# Designing an antibody against ribonuclease P protein

The target is the ribonuclease P protein component from Burkholderiaceae.

Target sequence: MKSSRIAELLKTRPATNGCWALYLEASINQQQPELGLAIAKKLAKRAVDRNKLKRLSRELIKSPAFGSKRDCVVKLRQAIGKNTQGKLRKHEQNTLRERLMELVHAAN

Starting antibody Fv, with heavy chain (HC) and light chain (LC) each numbered sequentially: VH: QVQLLQSGAELVRPGASVTLSCKASGYTFTDYQIHWVKQTPVRGLDWIGAFDPWFDAPASNQKVKGRAILTADKSSSTAYMELRSLTSEDSAVYYCTRFSTQIGMDVWGTGTTVTVSS VL: DVLMTQTPLSLPVSLGGQASISCRSSQSHLLKNSNKFREWYLQKPGQSPKLLIYKASNRASGVPDRFSGSGSGTDFTLKISRVETEDLGVYYCFQLFFFTATFGGGTKLEIK

This is the structural model for those sequences.
């Protein structure tokens, strides 16, 4: 997804929880719906952790339980690694997965 | 008219593979998932897996892990399920069905009978 | 894996009577709106399955209003008022999760 389209969706009203925001809008000019990811460095300082969260988001969006045919932006809202010196550990990754699953399920 | 046309009956030997087809018509193929469902008299309906032609994304039951390969050809609007390393427990009727998160499995194929025998 | 327990396995009813079929998931999921992917299917002899109920309580097109569904927690239920001969067959519950799905074991509805 082009960064300009991500910026447009970020101005709309998302579905949210403490960890994630999910933005859904109709595709422009009937183009194929796209996925955008907003994982800010200030919330996830290590590139390896940002890449893990991006892969997680792509996997969940492809699940049989996600049927949206709209452009979608997934945004991280909460800093990771509060108790682990900024590092994404397994337990926190599992929690973030669960919270995104809840949000994607509710948005359908 | 929305239809799912399934391939004909298969008679195969143990250890072989079979590929079942499901041709969709009457709707935009990439708008719906295709799900595959096994039926036997003893166990009834068993969900095997799904393929989302929009994402080119399969998902499958853990019980068929590595043996069931789900694919599709968007140009022909046809979904495929390959079952490998067949045993007599794979003898069943196999349905394809289209799925959406808004309605569920609203259109079903007529089924393909697979018989695995020596 | 998620287990789905459907009860009863066989359900004899009188014509005009009432029937109740229930399903229970082995997983206590804390996801909001678990009902979203809870469905009921009827298969008559020699036919493909047919969707009756989706989202736990919504009737599919052409399904009479004597069919009703509900769900709460790990449980969801199909009820049939005033059973008719056309209602006979095997009923299956279904639940989709994120990466897997499960049918119940089936309930054969029969006339006494």
């Amino acid at each position: 997804m082009k960064s300009s389209r991500i910026a447009e969706l970020l101005k709309t009203r998302p579905a949210t929880n403490g960890c994630w925001a999910l933005y859904l809008e109709a595709s422009i000019n009937q183009q194929q719906p796209e996925l955008g990811l907003a994982i800010a460095k200030k919330l996830a300082k290590r590139a390896v952790d940002r890449n893990k969260l991006k892969r997680l988001s792509r996997e969940l969006i492809k699940s049989p339980a996600f049927g949206s045919k709209r452009d979608c932006v997934v945004k991280l809202r909460q800093a990771i690694g509060k108790n682990t010196q900024g590092k994404l550990r397994k337990h926190e990754q599992n929690t973030l997965r669960e919270r995104l699953m809840e949000l994607v399920h509710a948005a359908n | 008219q929305v239809q799912l046309l399934q391939s004909g009956a298969e008679l195969v030997r143990p250890g072989a593979s079979v590929t079942l087809s499901c041709k969709a018509s009457g709707y935009t193929f990439t708008d719906y998932q295709i799900h595959w469902v096994k039926q036997t008299p003893v166990r009834g309906l068993d969900w095997i897996g799904a393929f989302d032609p929009w994402f080119d994304a399969p998902a499958s039951n853990q019980k068929v892990k590595g043996r069931a390969i789900l694919t599709a050809d968007k140009s022909s609007s046809t979904a495929y399920m390959e079952l490998r390393s067949l045993t007599s427990e794979d003898s069943a009727v196999y349905y394809c069905t289209r799925f959406s998160t808004q309605i569920g499995m609203d259109v079903w194929g007529t089924g393909t009978t697979v018989t695995v025998s020596s | 894996d998620v287990l789905m327990t459907q009860t009863p396995l066989s359900l004899p009813v009188s014509l005009g009577g009432q029937a109740s079929i229930s399903c229970r998931s082995s997983q206590s999921h804390l996801l909001k709106n678990s009902n979203k992917f809870r469905e009921w299917y009827l298969q008559k002899p020699g036919q493909s399955p047919k969707l009756l109920i989706y989202k736990a309580s919504n009737r599919a097109s052409g399904v009479p209003d004597r069919f009703s569904g509900s769900g709460s927690g790990t449980d969801f239920t199909l009820k049939i008022s005033r059973v008719e001969t056309e209602d006979l067959g095997v009923y299956y519950c279904f639940q989709l999760f994120f990466f897997t799905a499960t049918f119940g074991g089936g309930t054969k509805l029969e006339i006494k």

Every structure and binding outcome here is a prediction drawn from a modeled interface, not a measurement.

## The light-chain loops

The first mutant is LC F99G, which replaces a ring resting on target L60 and S63. (Binder residues carry HC or LC; unprefixed residues are the target's.) The result is a large predicted loss against the parent, the best design so far. No reliable pose emerges, suggesting that the ring helps seat CDR-L3.

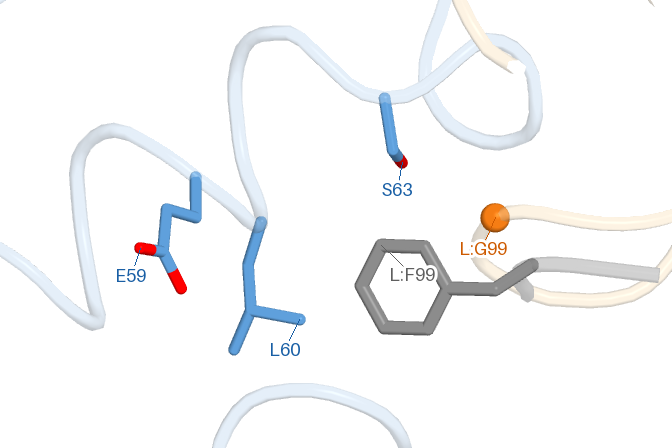
LC F99G near target E59, L60 and S63, with the old side chain gray, the new one orange and target residues blue. These views use one predicted model apiece and draw its polar contacts as dashes; the text follows the consensus of the predictions, so the two can differ.

LC K36H changes a CDR-L1 lysine that hydrogen-bonds to the backbone of H105 and N108. It underperforms in silico. The pose is again uncertain; histidine may be too short to reach those backbone groups.

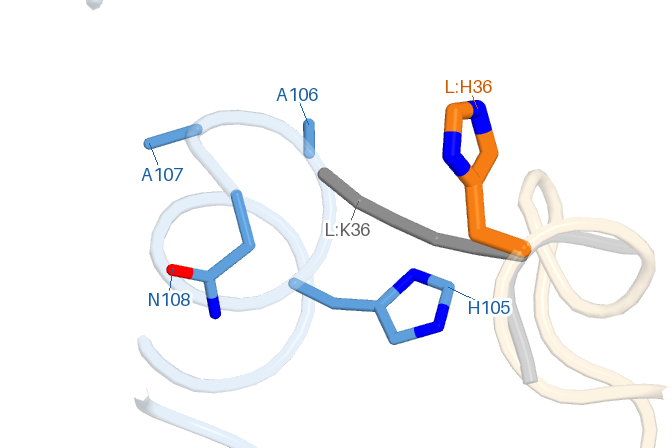
LC K36H, laid onto the parent's pose, near target H105 to N108.

## CDR-H2 and the target's loops

HC F55R replaces a ring lying against I61 and K62. It comes out far ahead in the prediction and becomes the parent. The arginine packs against P33 and F66 and hydrogen-bonds to the backbone of F66 and G67. Elsewhere, HC D31 gains a salt bridge to K69, LC F97 reaches M101, and LC F98 trades contact with A65 for a backbone hydrogen bond to S63. Arginine probably suits this loop because its long stem packs while its tip donates hydrogen bonds.

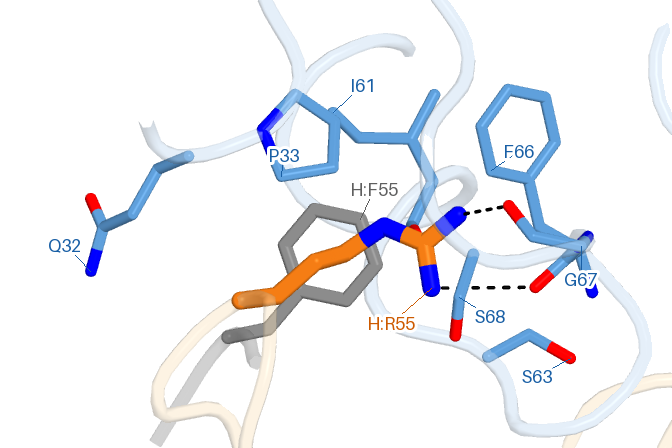
HC F55R near target P33, I61, F66 and G67.

HC R55S shortens that arginine, with its contacts to P33, F66 and G67. This mutant is a poorer predicted binder. Serine touches only P33, so polarity without reach seems insufficient.

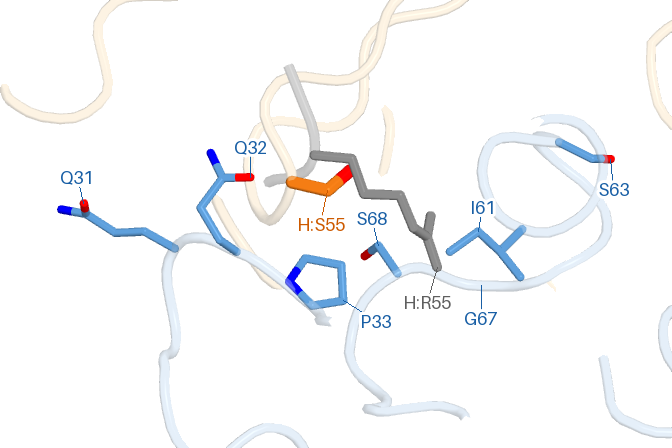
HC R55S near target P33, G67 and S68.

HC A50L enlarges a residue sitting against P64, and the change is computed to be unfavorable. Leucine still meets P64, but HC Q33 stops packing there, and HC R55 loses its packing on P33 and F66. The extra bulk may displace its neighbors, outweighing new light-chain contacts with E98 and N108.

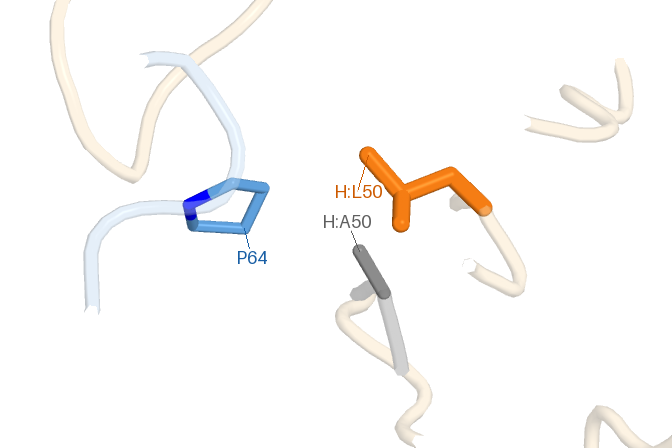
HC A50L beside target P64.

The next mutant combines HC R55I, HC A59F and LC L30I. In the parent, the arginine engages P33 and the loop around F66, the alanine touches P64, and the leucine grazes E102. Together they give a predicted loss. HC F59 covers K62 to P64 and LC I30 reaches E98, but HC I55 retains only P33. Losing the arginine's hydrogen bonds is a plausible cause, though the mutations cannot be separated.

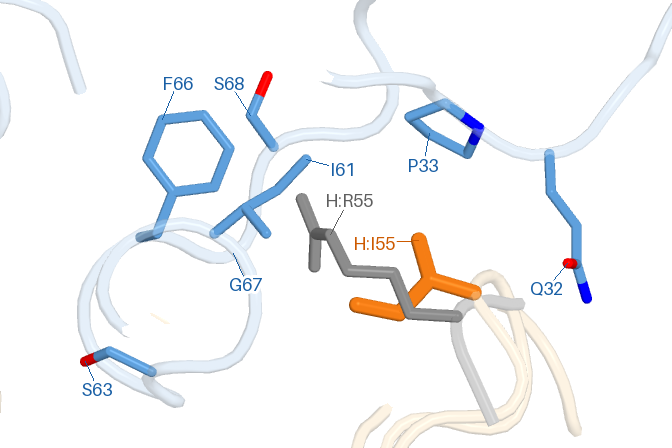
HC R55I near target P33, F66 and G67.

## The target's helices and their surroundings

LC F99E puts a charge in place of a ring that now spans E59, L60 and K62 to P64. It comes out behind in the prediction. Glutamate forms a salt bridge with R97, but the ring's packing disappears, and LC F97 and LC F98 lose M101 and H105, respectively. The ion pair apparently cannot replace that buried surface.

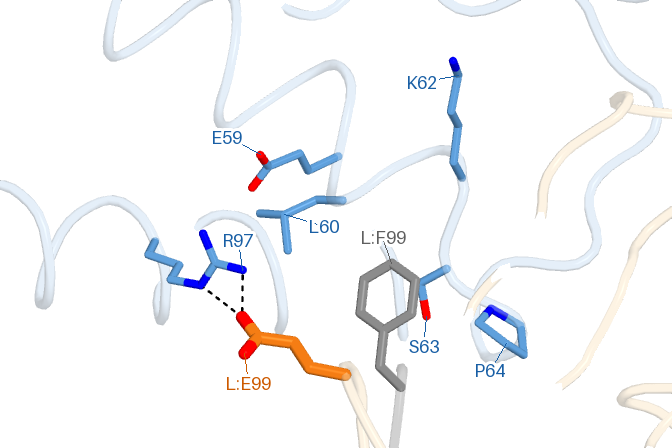
LC F99E near target E59, P64 and R97.

LC L31F enlarges a CDR-L1 residue that touches H105. It outperforms the parent in silico and is carried forward. The ring lies across M101, E102 and H105, and LC H29 gains E98, although LC F99 lets go of L60. A broad side chain likely helps by bridging successive turns of the helix.

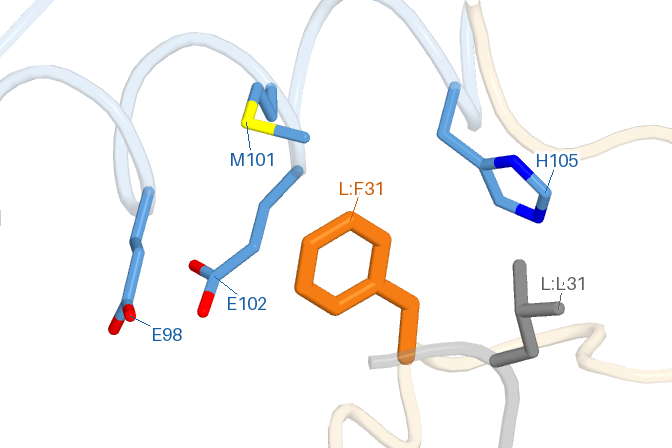
LC L31F near target M101, E102 and H105.

HC T101N, LC F98W and LC F99Y arrive together. The threonine only brushes P64 to G67 and N108. LC F98 packs against L60, S63, M101, V104 and H105, and LC F99 against E59 and K62 to P64. The prediction puts this mutant far behind. HC N101 hydrogen-bonds to N108 and LC Y99 to the E59 backbone, but LC W98 gives up L60 and H105 while gaining A65. CDR-H2 also loses some packing. Tryptophan may fit poorly between the helices, but no single mutation can be blamed.

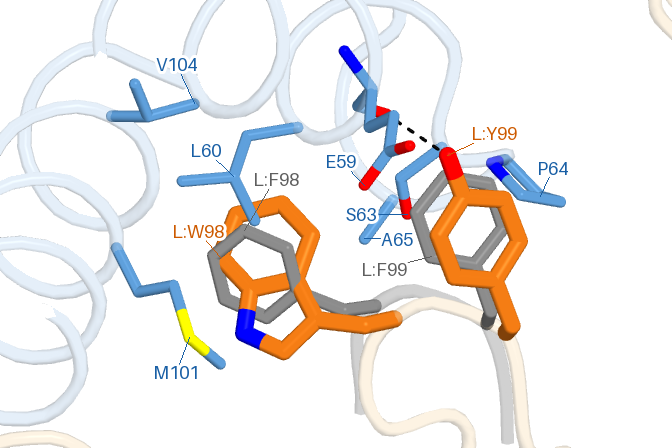
LC F98W and LC F99Y near target E59, L60, S63, M101 and V104.

LC L96Y alters a CDR-L3 leucine nestled against P64 and A65. It is computed to be strongly unfavorable. The model yields no dependable pose, perhaps because tyrosine is too large for this spot.

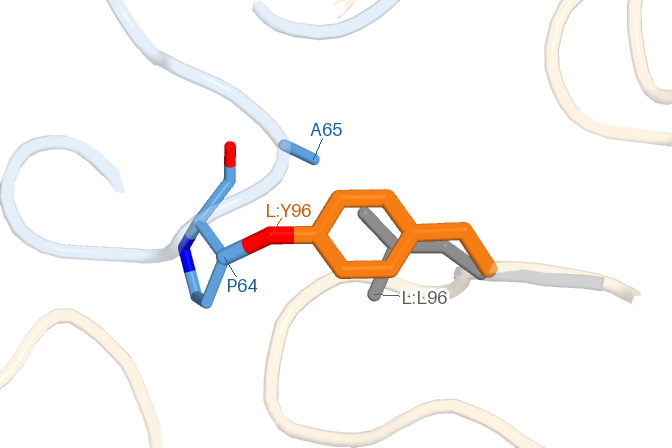
LC L96Y near target P64 and A65.

LC F31Q exchanges the ring covering M101, E102 and H105 for a polar side chain. A predicted loss follows. Glutamine holds no lasting target contact, LC H29 leaves E98, and several hydrogen bonds shift. With leucine, phenylalanine and glutamine compared, this site appears to prefer a broad hydrophobic surface.

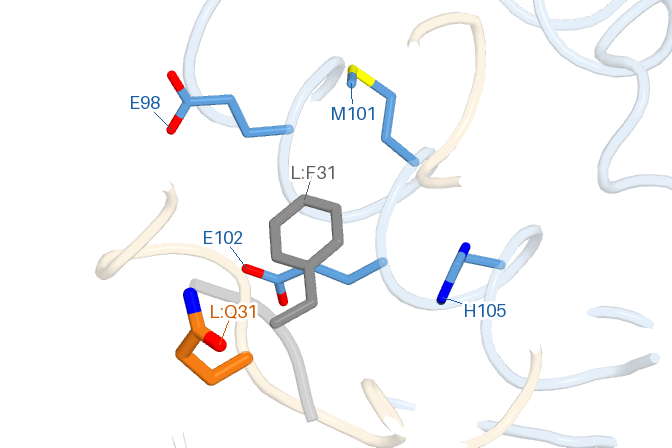
LC F31Q near target M101, E102 and H105.

## CDR-H2 and CDR-L1 at the edges

HC W54L replaces a tryptophan that touches Q31, P33 and K69 and hydrogen-bonds to the K69 backbone. The mutant is a better predicted binder and becomes the parent. Leucine keeps the packing on P33 and K69, while HC R55 gains a backbone hydrogen bond to Q32. The smaller residue may let the loop settle, though the contacts alone do not explain the gain.

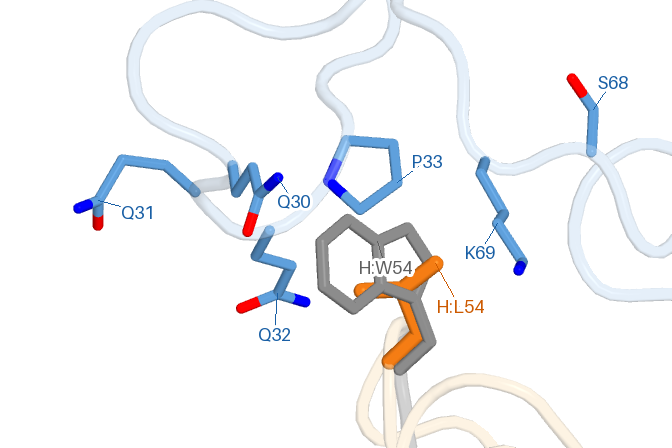
HC W54L near target Q31, P33 and K69.

HC D52N, LC N33P and LC S34G are made together. Of the old residues, only LC N33 has a steady target contact, a backbone hydrogen bond to H105. The combination brings a predicted gain and is kept. Proline preserves that bond and adds packing on H105, HC N52 grazes F66, and the glycine stays clear of the target. Elsewhere, HC D56 and HC Q102 gain hydrogen bonds to Q32 and N108, and HC T101 reaches G67, while LC K32 loses its bond to H105. Proline and glycine may favor a useful turn in CDR-L1, but credit belongs to the whole set.

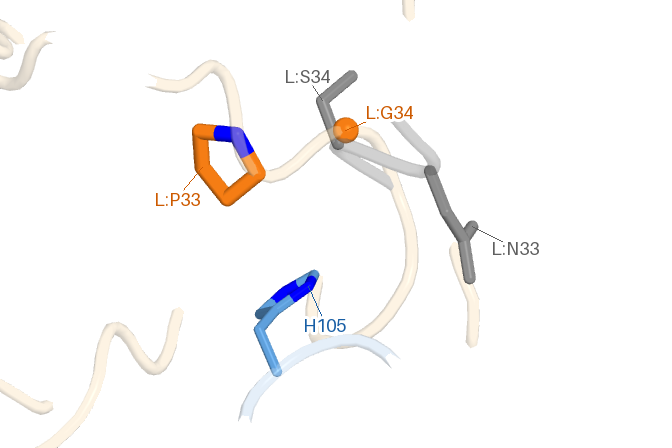
LC N33P and LC S34G near target H105, with the old binder laid onto the new pose.

## CDR-L3 and the stretch from E59 to A65

LC F99P replaces the ring lying on E59 and K62 to P64. It underperforms by a wide margin in silico. Proline makes only glancing contacts, and LC P33, LC K36 and HC Q102 each lose a contact near the target's C-terminus. It lacks the aromatic face and may also distort CDR-L3.

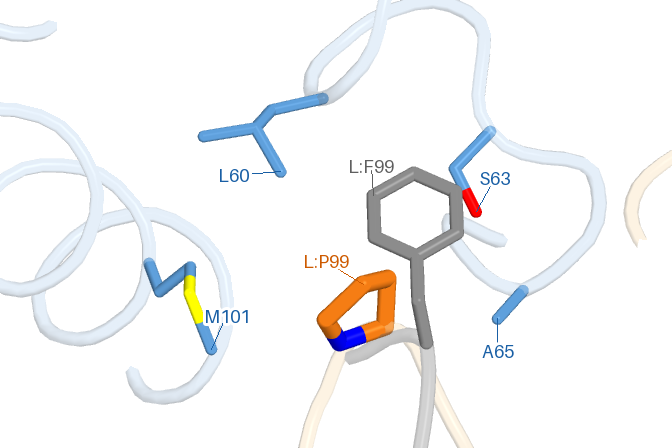
LC F99P near target L60, S63, A65 and M101, with the old binder laid onto the new pose.

LC F99Y, this time alone, adds a hydroxyl to that same ring. Predicted binding is essentially unchanged, and the parent stays. Tyrosine packs on E59, S63 and P64 and hydrogen-bonds to the backbone of E59 and S63, while LC F98 loses its bond to S63. The aromatic ring seems to be what matters. This also points toward HC T101N or LC F98W in the earlier combination's loss, although the parent has since changed.

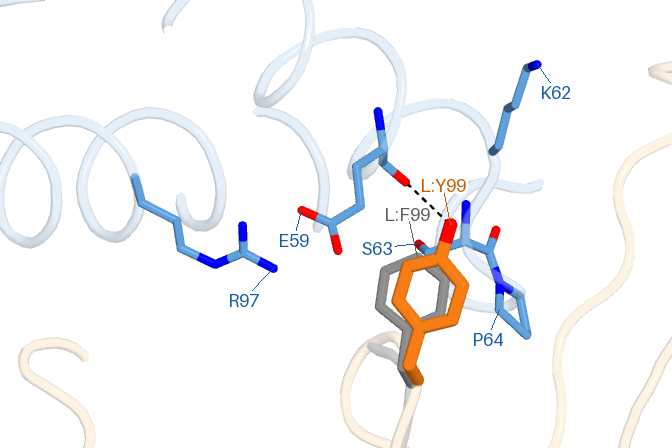
LC F99Y near target E59, K62, S63 and P64.

Another mutant joins HC D56F, LC L30M and LC L96K. The aspartate hydrogen-bonds to Q32, LC L30 touches E98, and LC L96 rests on P64 and A65. This is a much poorer predicted binder. Neither HC F56 nor LC M30 keeps a steady contact, and the lysine only skims A65 and H105. Placing a charge at a nonpolar site may be costly, but every mutation here gives something up.

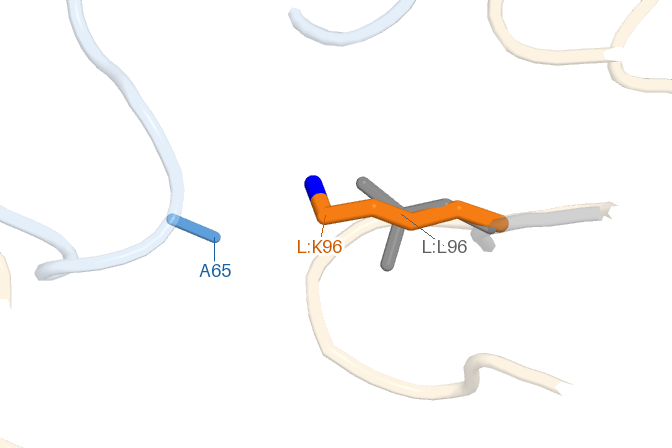
LC L96K near target A65, with the old binder laid onto the new pose.

## What this target wants from a binder

The best design carries HC D52N, W54L and F55R with LC L31F, N33P and S34G. It comes out far ahead of the starting antibody in the prediction, with a confidently modeled interface.

Its sequence: VH: QVQLLQSGAELVRPGASVTLSCKASGYTFTDYQIHWVKQTPVRGLDWIGAFNPLRDAPASNQKVKGRAILTADKSSSTAYMELRSLTSEDSAVYYCTRFSTQIGMDVWGTGTTVTVSS VL: DVLMTQTPLSLPVSLGGQASISCRSSQSHLFKPGNKFREWYLQKPGQSPKLLIYKASNRASGVPDRFSGSGSGTDFTLKISRVETEDLGVYYCFQLFFFTATFGGGTKLEIK

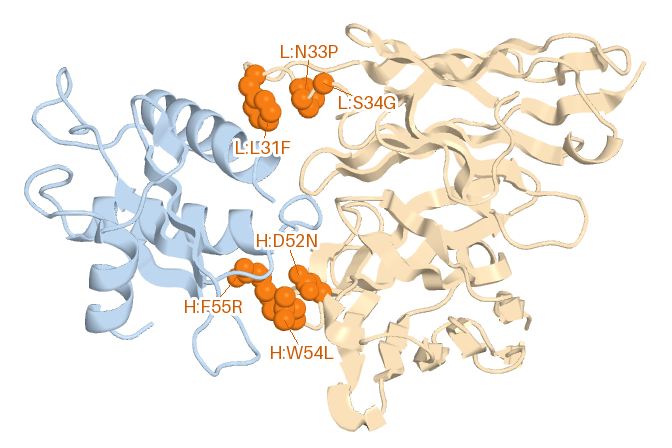
The final complex, with the target pale blue, the binder pale orange and side chains that differ from the start as orange spheres.

The predictions favor a hydrophobic core from CDR-L3: leucine at LC 96 against P64 and A65, phenylalanine at LC 98 between L60 and M101, and phenylalanine or tyrosine at LC 99 over S63 and P64. Along the target's C-terminal helix, they favor phenylalanine at LC 31 across M101, E102 and H105, and lysine at LC 36 reaching the backbone.

On the heavy chain, the predictions prefer arginine at HC 55, which in the final model packs on P33 and F66 and hydrogen-bonds to the backbone of S68 and R70. Leucine at HC 54 suits P33 and K69, and HC D31 supplies a salt bridge to K69. HC N52, LC P33 and LC G34 are supported only as a group.

The modeled results argue against added bulk at HC 50 or LC 96, removing the aromatic ring at LC 31 or LC 99, and shortening the hydrogen-bond donors at HC 55 or LC 36. A new polar contact is unlikely to improve predicted binding if it costs established packing.